# Fitting a minibinder to a bacterial transcriptional regulator

A lone tryptophan sits on a strand of this bacterial transcriptional regulator, beside a helix that offers both hydrophobic and charged side chains. An 85-residue minibinder covers the site, mainly with its fourth helix. Nothing here has been assayed: all structures and effects on binding are a model's predictions.

Target sequence: MKARIGIASEELVRKYILDISGGKIKHVEGMPNIWFTSLTELSQVLTNDNIKLLNMLSHERSNSVVKLAEITDRSVEELSISIEKLTSKGFVRIEICGNEERLTAIYTSFEFLVGKELETIL

Starting binder: SELRRLVARGRELLRAYDRESGEEFARKGTAAQRKEHPEDVESVAAFLDRLARIEPEDVPEDDLFNLKQVIELLEKLLSAIRAKQ

Backbone model:
């Protein structure tokens, strides 16, 4: 599944919120579904390691952080931090199935909208 | 009701954003917007207050859609400023 990632300044997002609230914009087809305010913020979440985690989750449909730690030979503590970042931005979903947690990669491919394209959509 | 939950969520997000950013977004943005478009400007706070007074079964579909979009974008704004801290 493909994420539409928008990179827009805080000021531009505030302007968009005001325009929606005031009724200036009614339809937002093609609007990004995951937002970053800078390339720096984006790079801190979509690191090479985190992209590898997303790829692994798309193939394995890993059941838990513990199992993922075994597969990658990494600590549970380290992976939990990475998974929390990915979950908070909407790249990973955690589900409780009975007594087990199940990690699902929501998006495994990305489209980036920046500059004039984002202003046209927004 | 869904409408009342969403209005409460929007108010919470707006308050949190203004507090954590040090901005008066709901009010200052309204003033700046009114200078550019004086005839038909509605602030985020005014938008939420209007929706709070509507009976859930009577809410216009467009207003509910716009409310959901405003909430999503406010969540992204708040997340963005918290990531800088």
């Amino acid at each position: 599944m493909k994420a539409r990632i928008g990179i827009a300044s805080e000021e531009l997002v505030r302007k968009y919120i005001l325009d929606i609230s005031g009724g200036k914009i009614k339809h937002v087809e093609g609007m990004p579904n995951i937002w970053f305010t800078s390339l720096t913020e984006l790079s801190q979440v979509l690191t090479n390691d985190n992209i590898k985690l997303l790829n692994m989750l798309s193939h394995e449909r890993s059941n838990s952080v513990v199992k993922l730690a075994e597969i990658t030979d990494r600590s549970v503590e380290e992976l939990s931090i990475s998974i929390e970042k990915l979950t908070s931005k909407g790249f990973v979903r955690i589900e409780i199935c009975g007594n087990e947690e199940r990690l699902t990669a929501i998006y495994t491919s990305f489209e980036f909208l920046v500059g004039k394209e984002l202003e046209t959509i927004l | 009701s869904e409408l009342r939950r969403l209005v409460a969520r929007g108010r919470e997000l707006l308050r949190a954003y203004d507090r954590e950013s040090g901005e008066e977004f709901a009010r200052k943005g309204t003033a700046a917007q009114r200078k550019e478009h004086p005839e038909d400007v509605e602030s985020v706070a005014a938008f939420l207050d209007r929706l709070a007074r509507i009976e859930p079964e009577d809410v216009p579909e467009d207003d509910l859609f716009n409310l959901k979009q405003v909430i999503e974008l406010l969540e992204k704004l708040l997340s963005a400023i918290r990531a800088k801290q």

Each step makes one or more swaps in the template, the best binder so far.

## Step 1: K76A

Binder K76, on helix 4, lies against target W35. By the model's reckoning, the K76A variant is a much stronger binder, and it becomes the template. Alanine keeps the tryptophan contact, while binder Q69 gains contact with target M31 and a hydrogen bond to the P32 backbone. The shorter side chain probably lets the helix settle better.

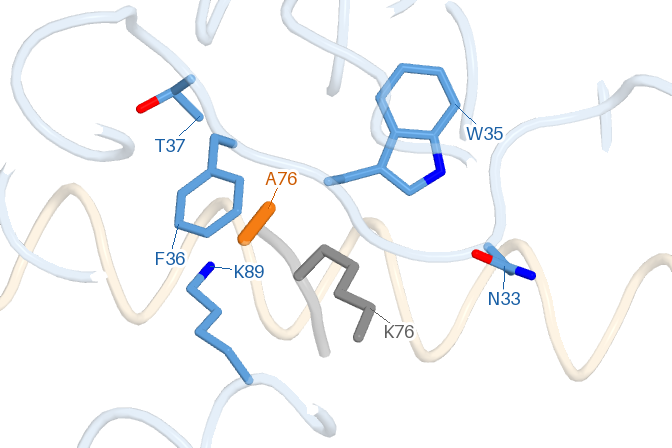
K76A, with the old side chain gray, the new one orange, and target residues including W35 and T37 blue. Here and below, any dashes link polar atoms that lie close in one sampled model; only those that persist from model to model count as bonds in the text.

## Step 2: F47T + F65H

Binder F47, on helix 3, touches target S21, and F65, on helix 4, meets target H27. With F47T + F65H, predicted affinity decreases relative to the template. Both contacts persist and T47 hydrogen-bonds to the S21 backbone, but binder Q69 loses its hydrogen bonds to target P32 and W35, which may outweigh that gain.

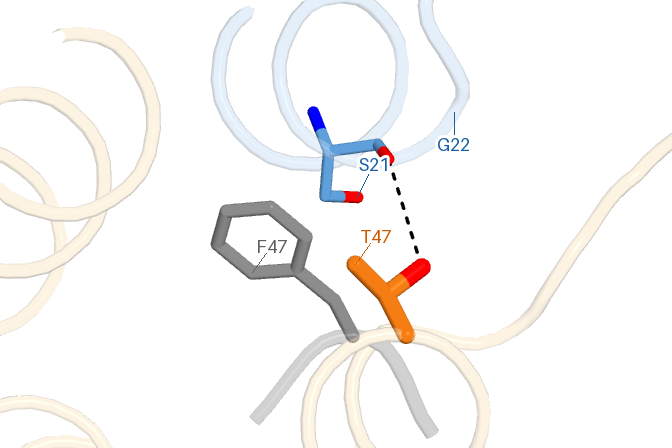
F47T beside target S21 and G22.

## Step 3: E72R + S79A

On helix 4, E72 grazes target N33 and W35, and S79 hydrogen-bonds to target E41. Introduced into the template, E72R + S79A produces a predicted gain in binding, and both swaps are carried forward. R72 rests against N33, while A79 gives up the hydrogen bond. Arginine's reach is a plausible cause, though neither swap is tested alone.

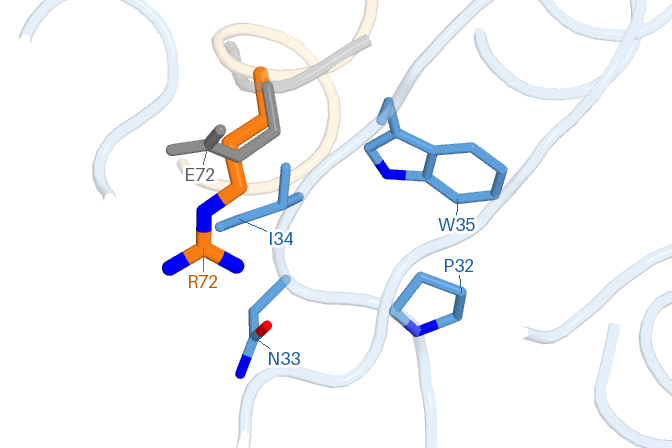
E72R beside target P32, N33, I34 and W35.

## Step 4: D40V + A79S

Binder loop residue D40 touches target L18, and A79 scarcely reaches target E41. In this binder, D40V + A79S is computed to be neutral, so the template stands. Valine keeps the L18 contact and serine restores the E41 hydrogen bond, which seems worth little unless the swaps offset each other.

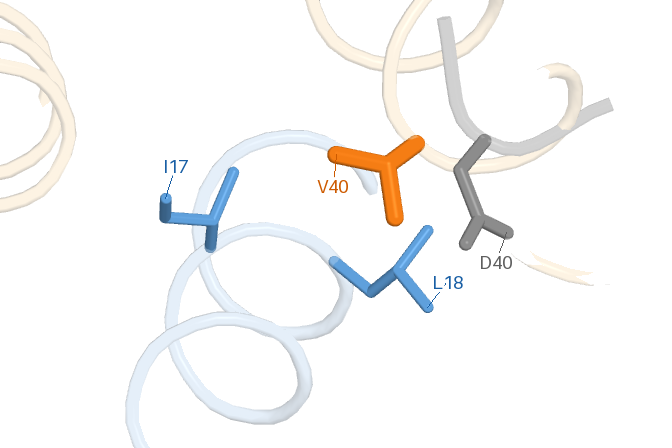
D40V near target I17 and L18.

## Step 5: F65E + R72S

Binder F65 contacts target H27 and M31, and R72 contacts target N33. The model rates F65E + R72S a weaker binder than the template. Glutamate retains only H27, and serine hardly reaches the target. Lost packing at position 72 may be the cost, although the pair cannot be separated here.

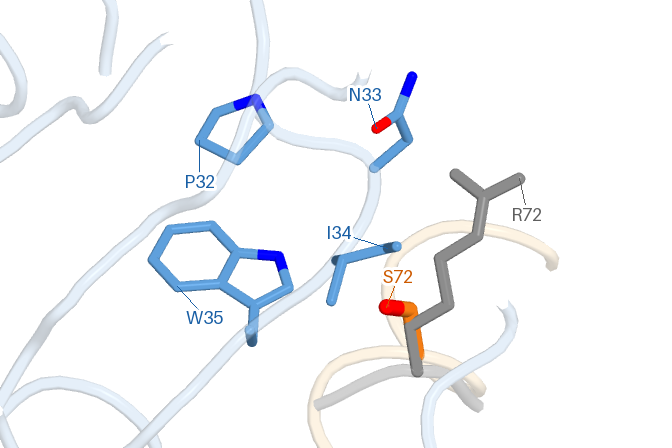
R72S beside target N33, I34 and W35.

## Step 6: Q69L

Binder Q69, on helix 4, touches target M31 and hydrogen-bonds to W35 and the P32 backbone. With Q69L, modelled affinity falls below the template's. Leucine fits against target I20, M31 and W35 but has no amide to offer. Hydrophobic contact apparently cannot repay the lost hydrogen bonds.

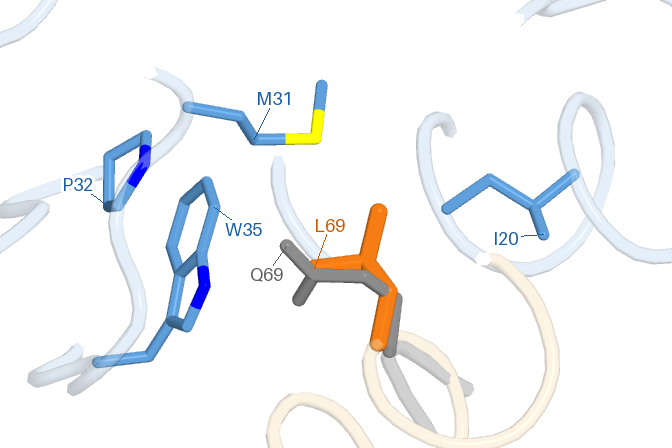
Q69L among target I20, M31, P32 and W35.

## Step 7: L73Y + A80S

On helix 4, L73 nestles among target V13, Y16, I17 and W35, while A80 meets target E10 and T37. L73Y + A80S produces a large loss in predicted binding. Tyrosine exchanges Y16 and W35 for target R14, and serine holds no lasting contact. The aromatic ring is probably too large for leucine's niche, though A80S may contribute.

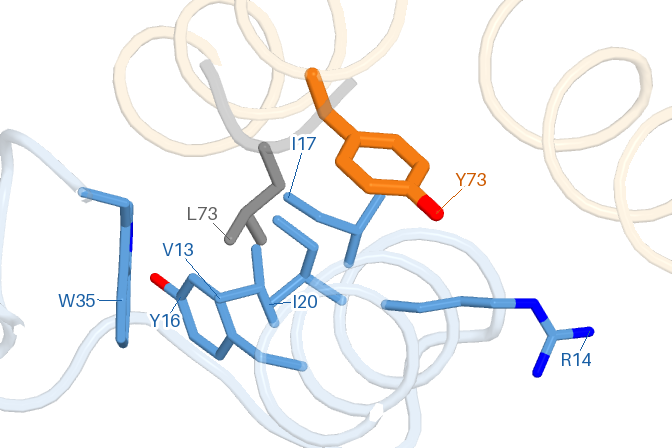
L73Y among target V13, R14, Y16, I17 and W35.

## Step 8: F65T + A76Q

Binder F65 leans on target H27 and M31, and A76 on target W35. Introduced together, F65T + A76Q is a predicted setback for binding. Threonine disengages, while glutamine hydrogen-bonds to target W35 and K89. The binder shifts, however, and its Q69 loses target M31 and P32, suggesting that bulk at position 76 unseats the helix.

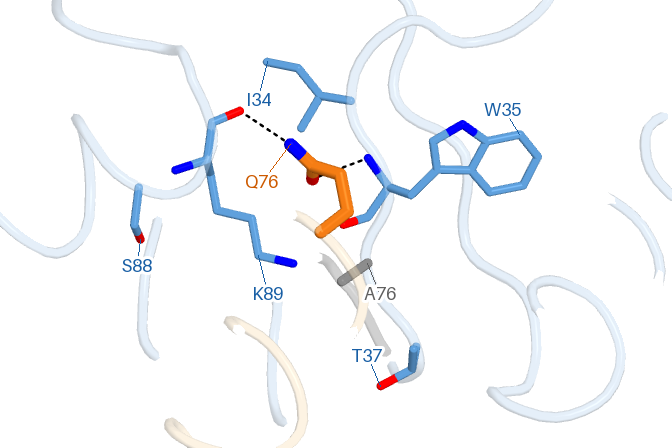
A76Q near target W35, T37 and K89.

## Step 9: S21W

The binder's own S21, on helix 1, only brushes target R14. By the model's reckoning, S21W binds about as well as the template and is not kept. Tryptophan lies against R14, but this peripheral contact may be too exposed to matter.

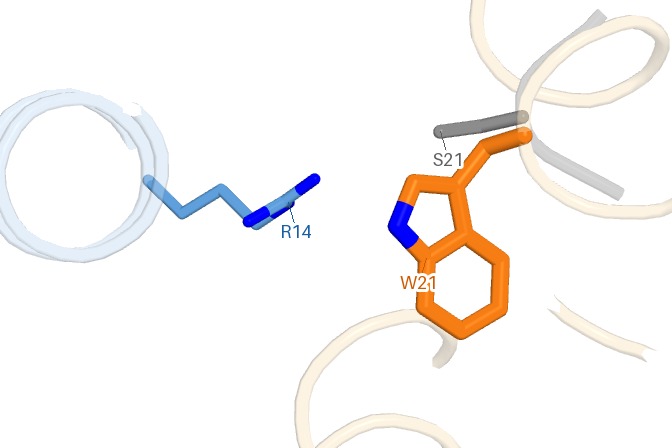
S21W beside target R14.

## Step 10: L77W

Binder L77, on helix 4, sits among target E10, V13, R14 and I17. With L77W, predicted affinity drops sharply. The model cannot place the binder reliably, so the new contacts are unknown. An indole ring is plausibly too bulky for this space.

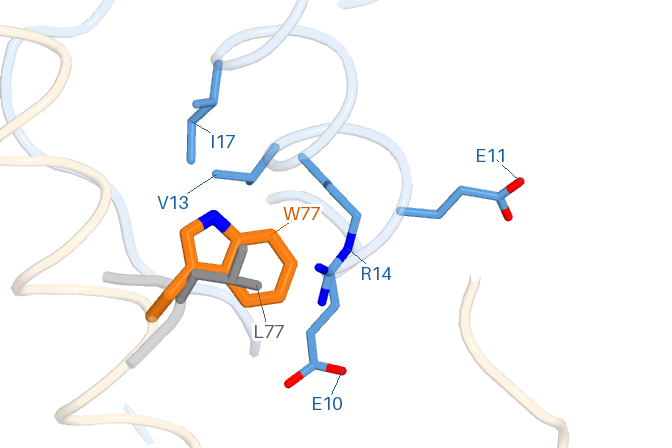
L77W with target E10, V13, R14 and I17.

## Step 11: L77F + A80Q

Binder L77 occupies that same niche, with A80 against target E10 and T37. Introduced into the template, L77F + A80Q produces a large computed loss in binding. Glutamine adds a hydrogen bond to T37, but phenylalanine loses target I17, and binder Q69 loses its bond to target W35. Either enlarged side chain could be wedging the surfaces apart.

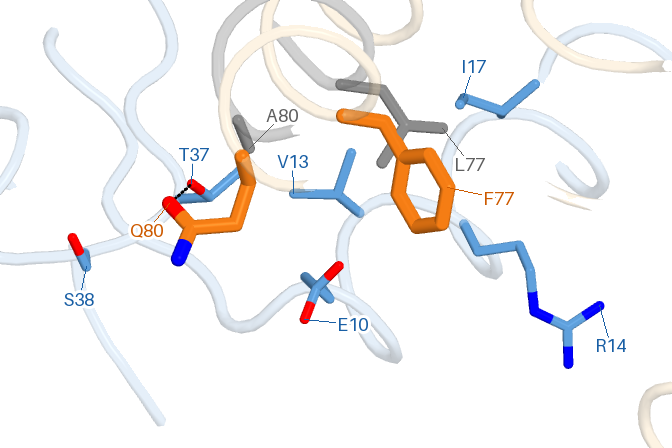
L77F + A80Q with target E10, V13, R14, I17 and T37.

## Step 12: F47T + Q69M

Binder F47 touches target S21, while Q69 engages target M31, P32 and W35. F47T + Q69M is a severe setback for predicted binding. No dependable arrangement of the complex emerges. Methionine cannot reproduce glutamine's hydrogen bonds, and shrinking position 47 may compound the loss.

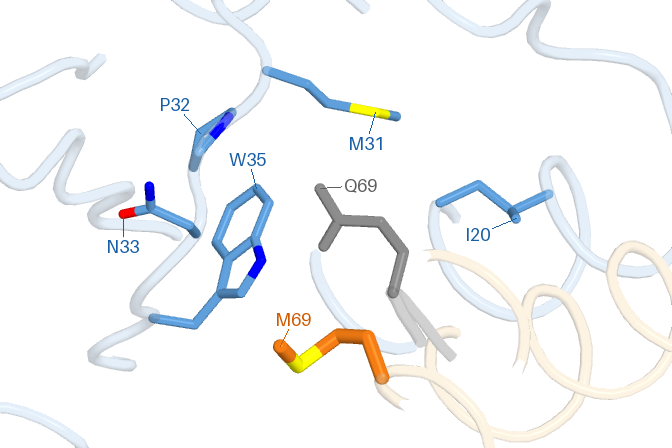
Q69M, laid onto the earlier design's pose, with target I20, M31, P32 and W35.

## Step 13: F65P

Binder F65 spans target H27 and M31. The model finds F65P about as good a binder as the template, which stays. Proline retains H27, and binder Q69 loses its bond to target W35. New contacts from binder F25 to target I17 and L18 may compensate.

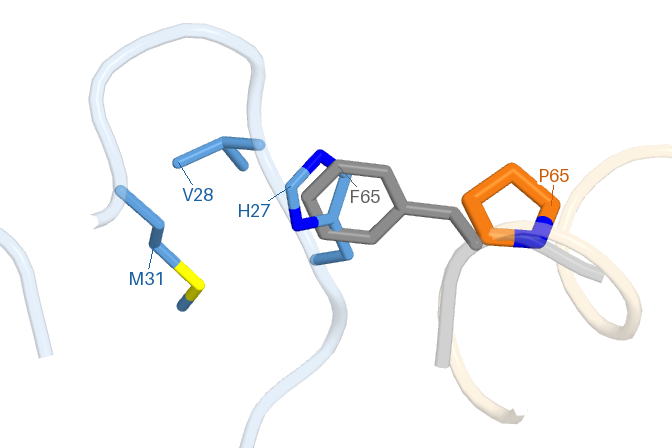
F65P near target H27, V28 and M31.

## Step 14: F25E

Binder F25, in a loop, rests on target R14. With F25E, computed affinity roughly matches the template's, and the swap is set aside. Glutamate finds no stable partner, while binder H37 comes into contact with R14. The phenyl ring appears dispensable.

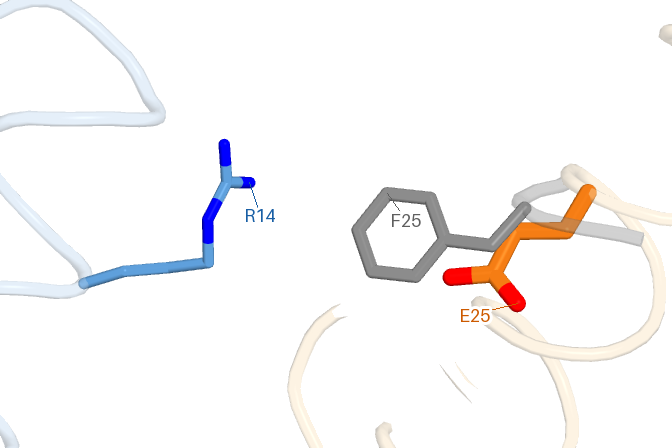
F25E near target R14.

## Step 15: E24R + Q69K

Binder loop residue E24 lies near the like-charged target E10, while Q69 touches target M31 and bonds to P32 and W35. E24R + Q69K produces a large loss in modelled binding. R24 forms a salt bridge with E10 but nears the positive target R14, and binder K84 loses its own E10 bridge. K69 touches target I20 and M31 without glutamine's hydrogen bonds. Both swaps may carry a cost.

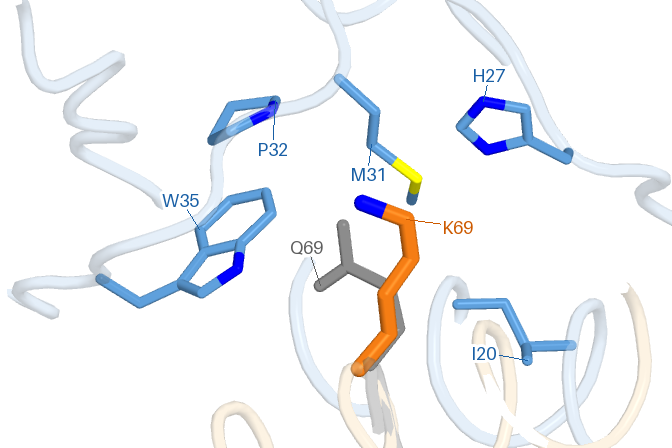
Q69K among target I20, M31, P32 and W35.

## Step 16: F65T

Binder F65 again starts against target H27 and M31. On its own, F65T is predicted to be neutral for binding and is not adopted. Threonine merely skims target V28, so the ring's contacts seem to add little. This points to A76Q as the likelier liability in step 8.

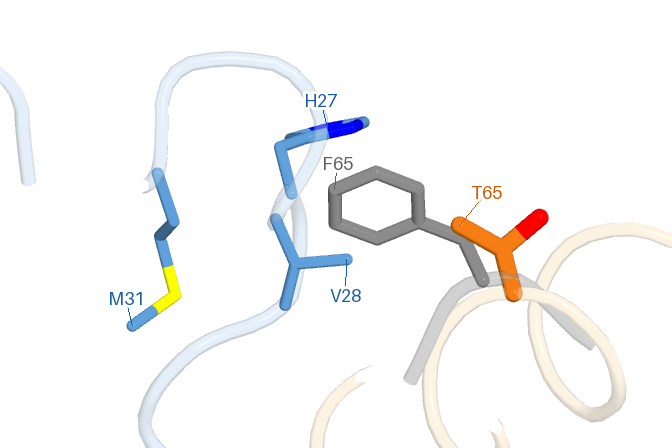
F65T near target H27, V28 and M31.

## Step 17: F47L + R72V

Binder F47 meets target S21, and R72 meets target N33. By the model's reckoning, F47L + R72V binds about as well as the template, which remains. Leucine preserves the S21 contact, and valine finds target W35. Unlike serine in step 5, valine may replace the packing that arginine provides.

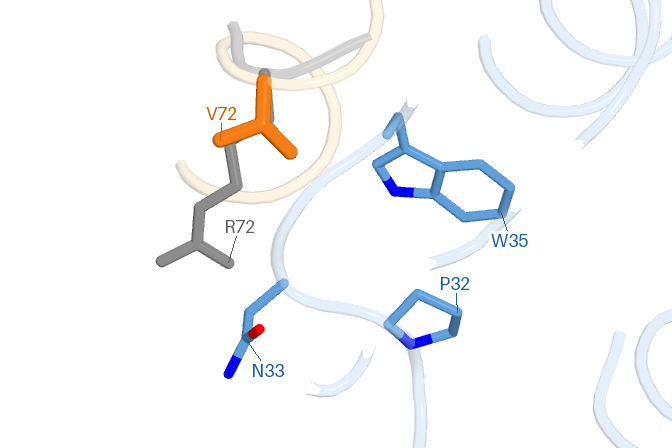
R72V beside target P32, N33 and W35.

## Step 18: F65E + K84R

Binder F65 touches target H27 and M31, and K84, at the end of helix 4, forms a salt bridge with target E10. With F65E + K84R, predicted affinity increases, and this variant becomes the template. E65 keeps H27, R84 keeps the bridge, and binder F25 and V44 gain contact with target I17. Arginine's broad charged group may pair better with E10, but neither swap is isolated.

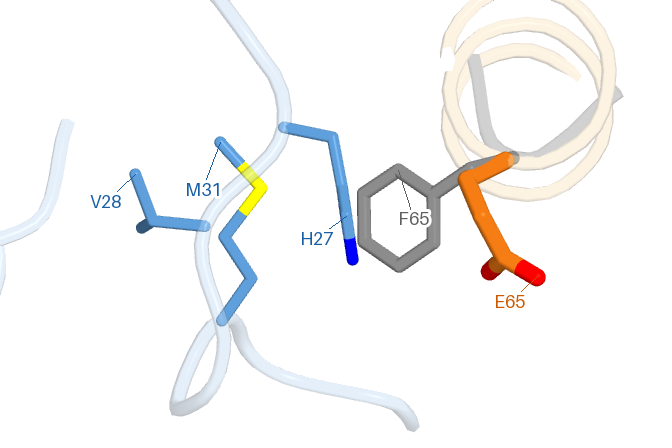
F65E near target H27, V28 and M31.

## Step 19: D62P + R72E

On helix 4, D62 grazes target H27, while R72 lies along target N33 and hydrogen-bonds to its backbone. Introduced into the template, D62P + R72E produces a large predicted loss in binding. Both new residues make only glancing contact, and binder F25 leaves target R14, I17 and L18. Losing the hold on N33 probably hurts, and proline may also disturb the helix.

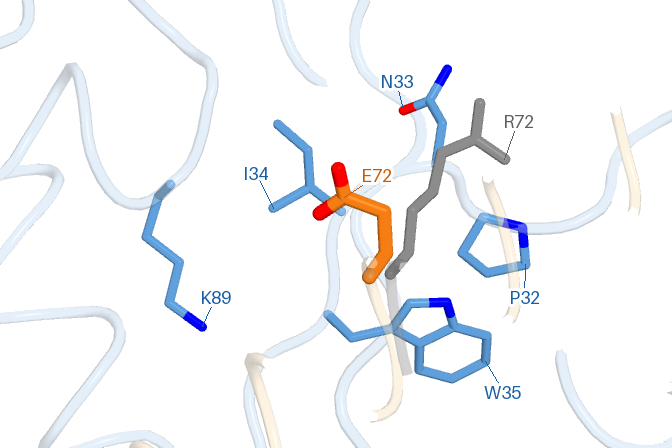
R72E near target N33, W35 and K89.

## The resulting design

The best design is that of step 18. It carries F65E + E72R + K76A + S79A + K84R and is predicted to bind far better than the start, with a confidently modelled interface.

Final binder: SELRRLVARGRELLRAYDRESGEEFARKGTAAQRKEHPEDVESVAAFLDRLARIEPEDVPEDDLENLKQVIRLLEALLAAIRARQ

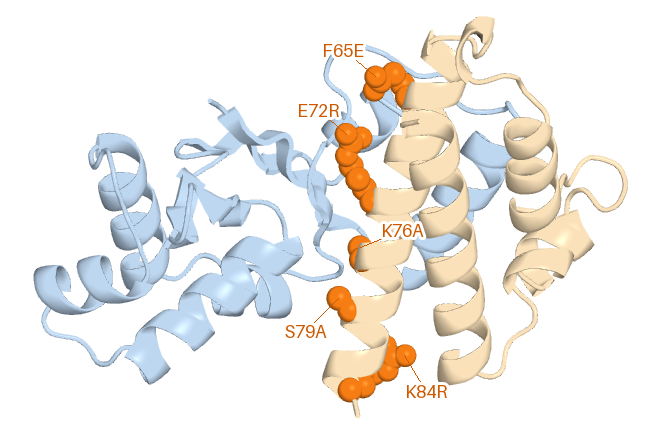
The whole final complex, with the target pale blue, the binder pale orange, and side chains that differ from the start as orange spheres.

## What this target wants

The predictions favor a helix seated closely between target W35 and the target helix bearing V13, I17 and I20. On the binder, that means leucines at 73 and 77, alanine at 76 and probably at 80, and glutamine at 69 to hydrogen-bond with target W35 and the P32 backbone. Arginines at binder positions 72 and 84 suit target N33 and E10 respectively, although the evidence comes from paired swaps. Binder positions 21, 25 and 65 appear more permissive.

The predictions disfavor aromatic rings in place of the central leucines, long side chains at 76, replacement of the amide at 69, and residues at 72 that lose touch with the target. A new hydrogen bond or salt bridge is unlikely to help if it disturbs that central fit.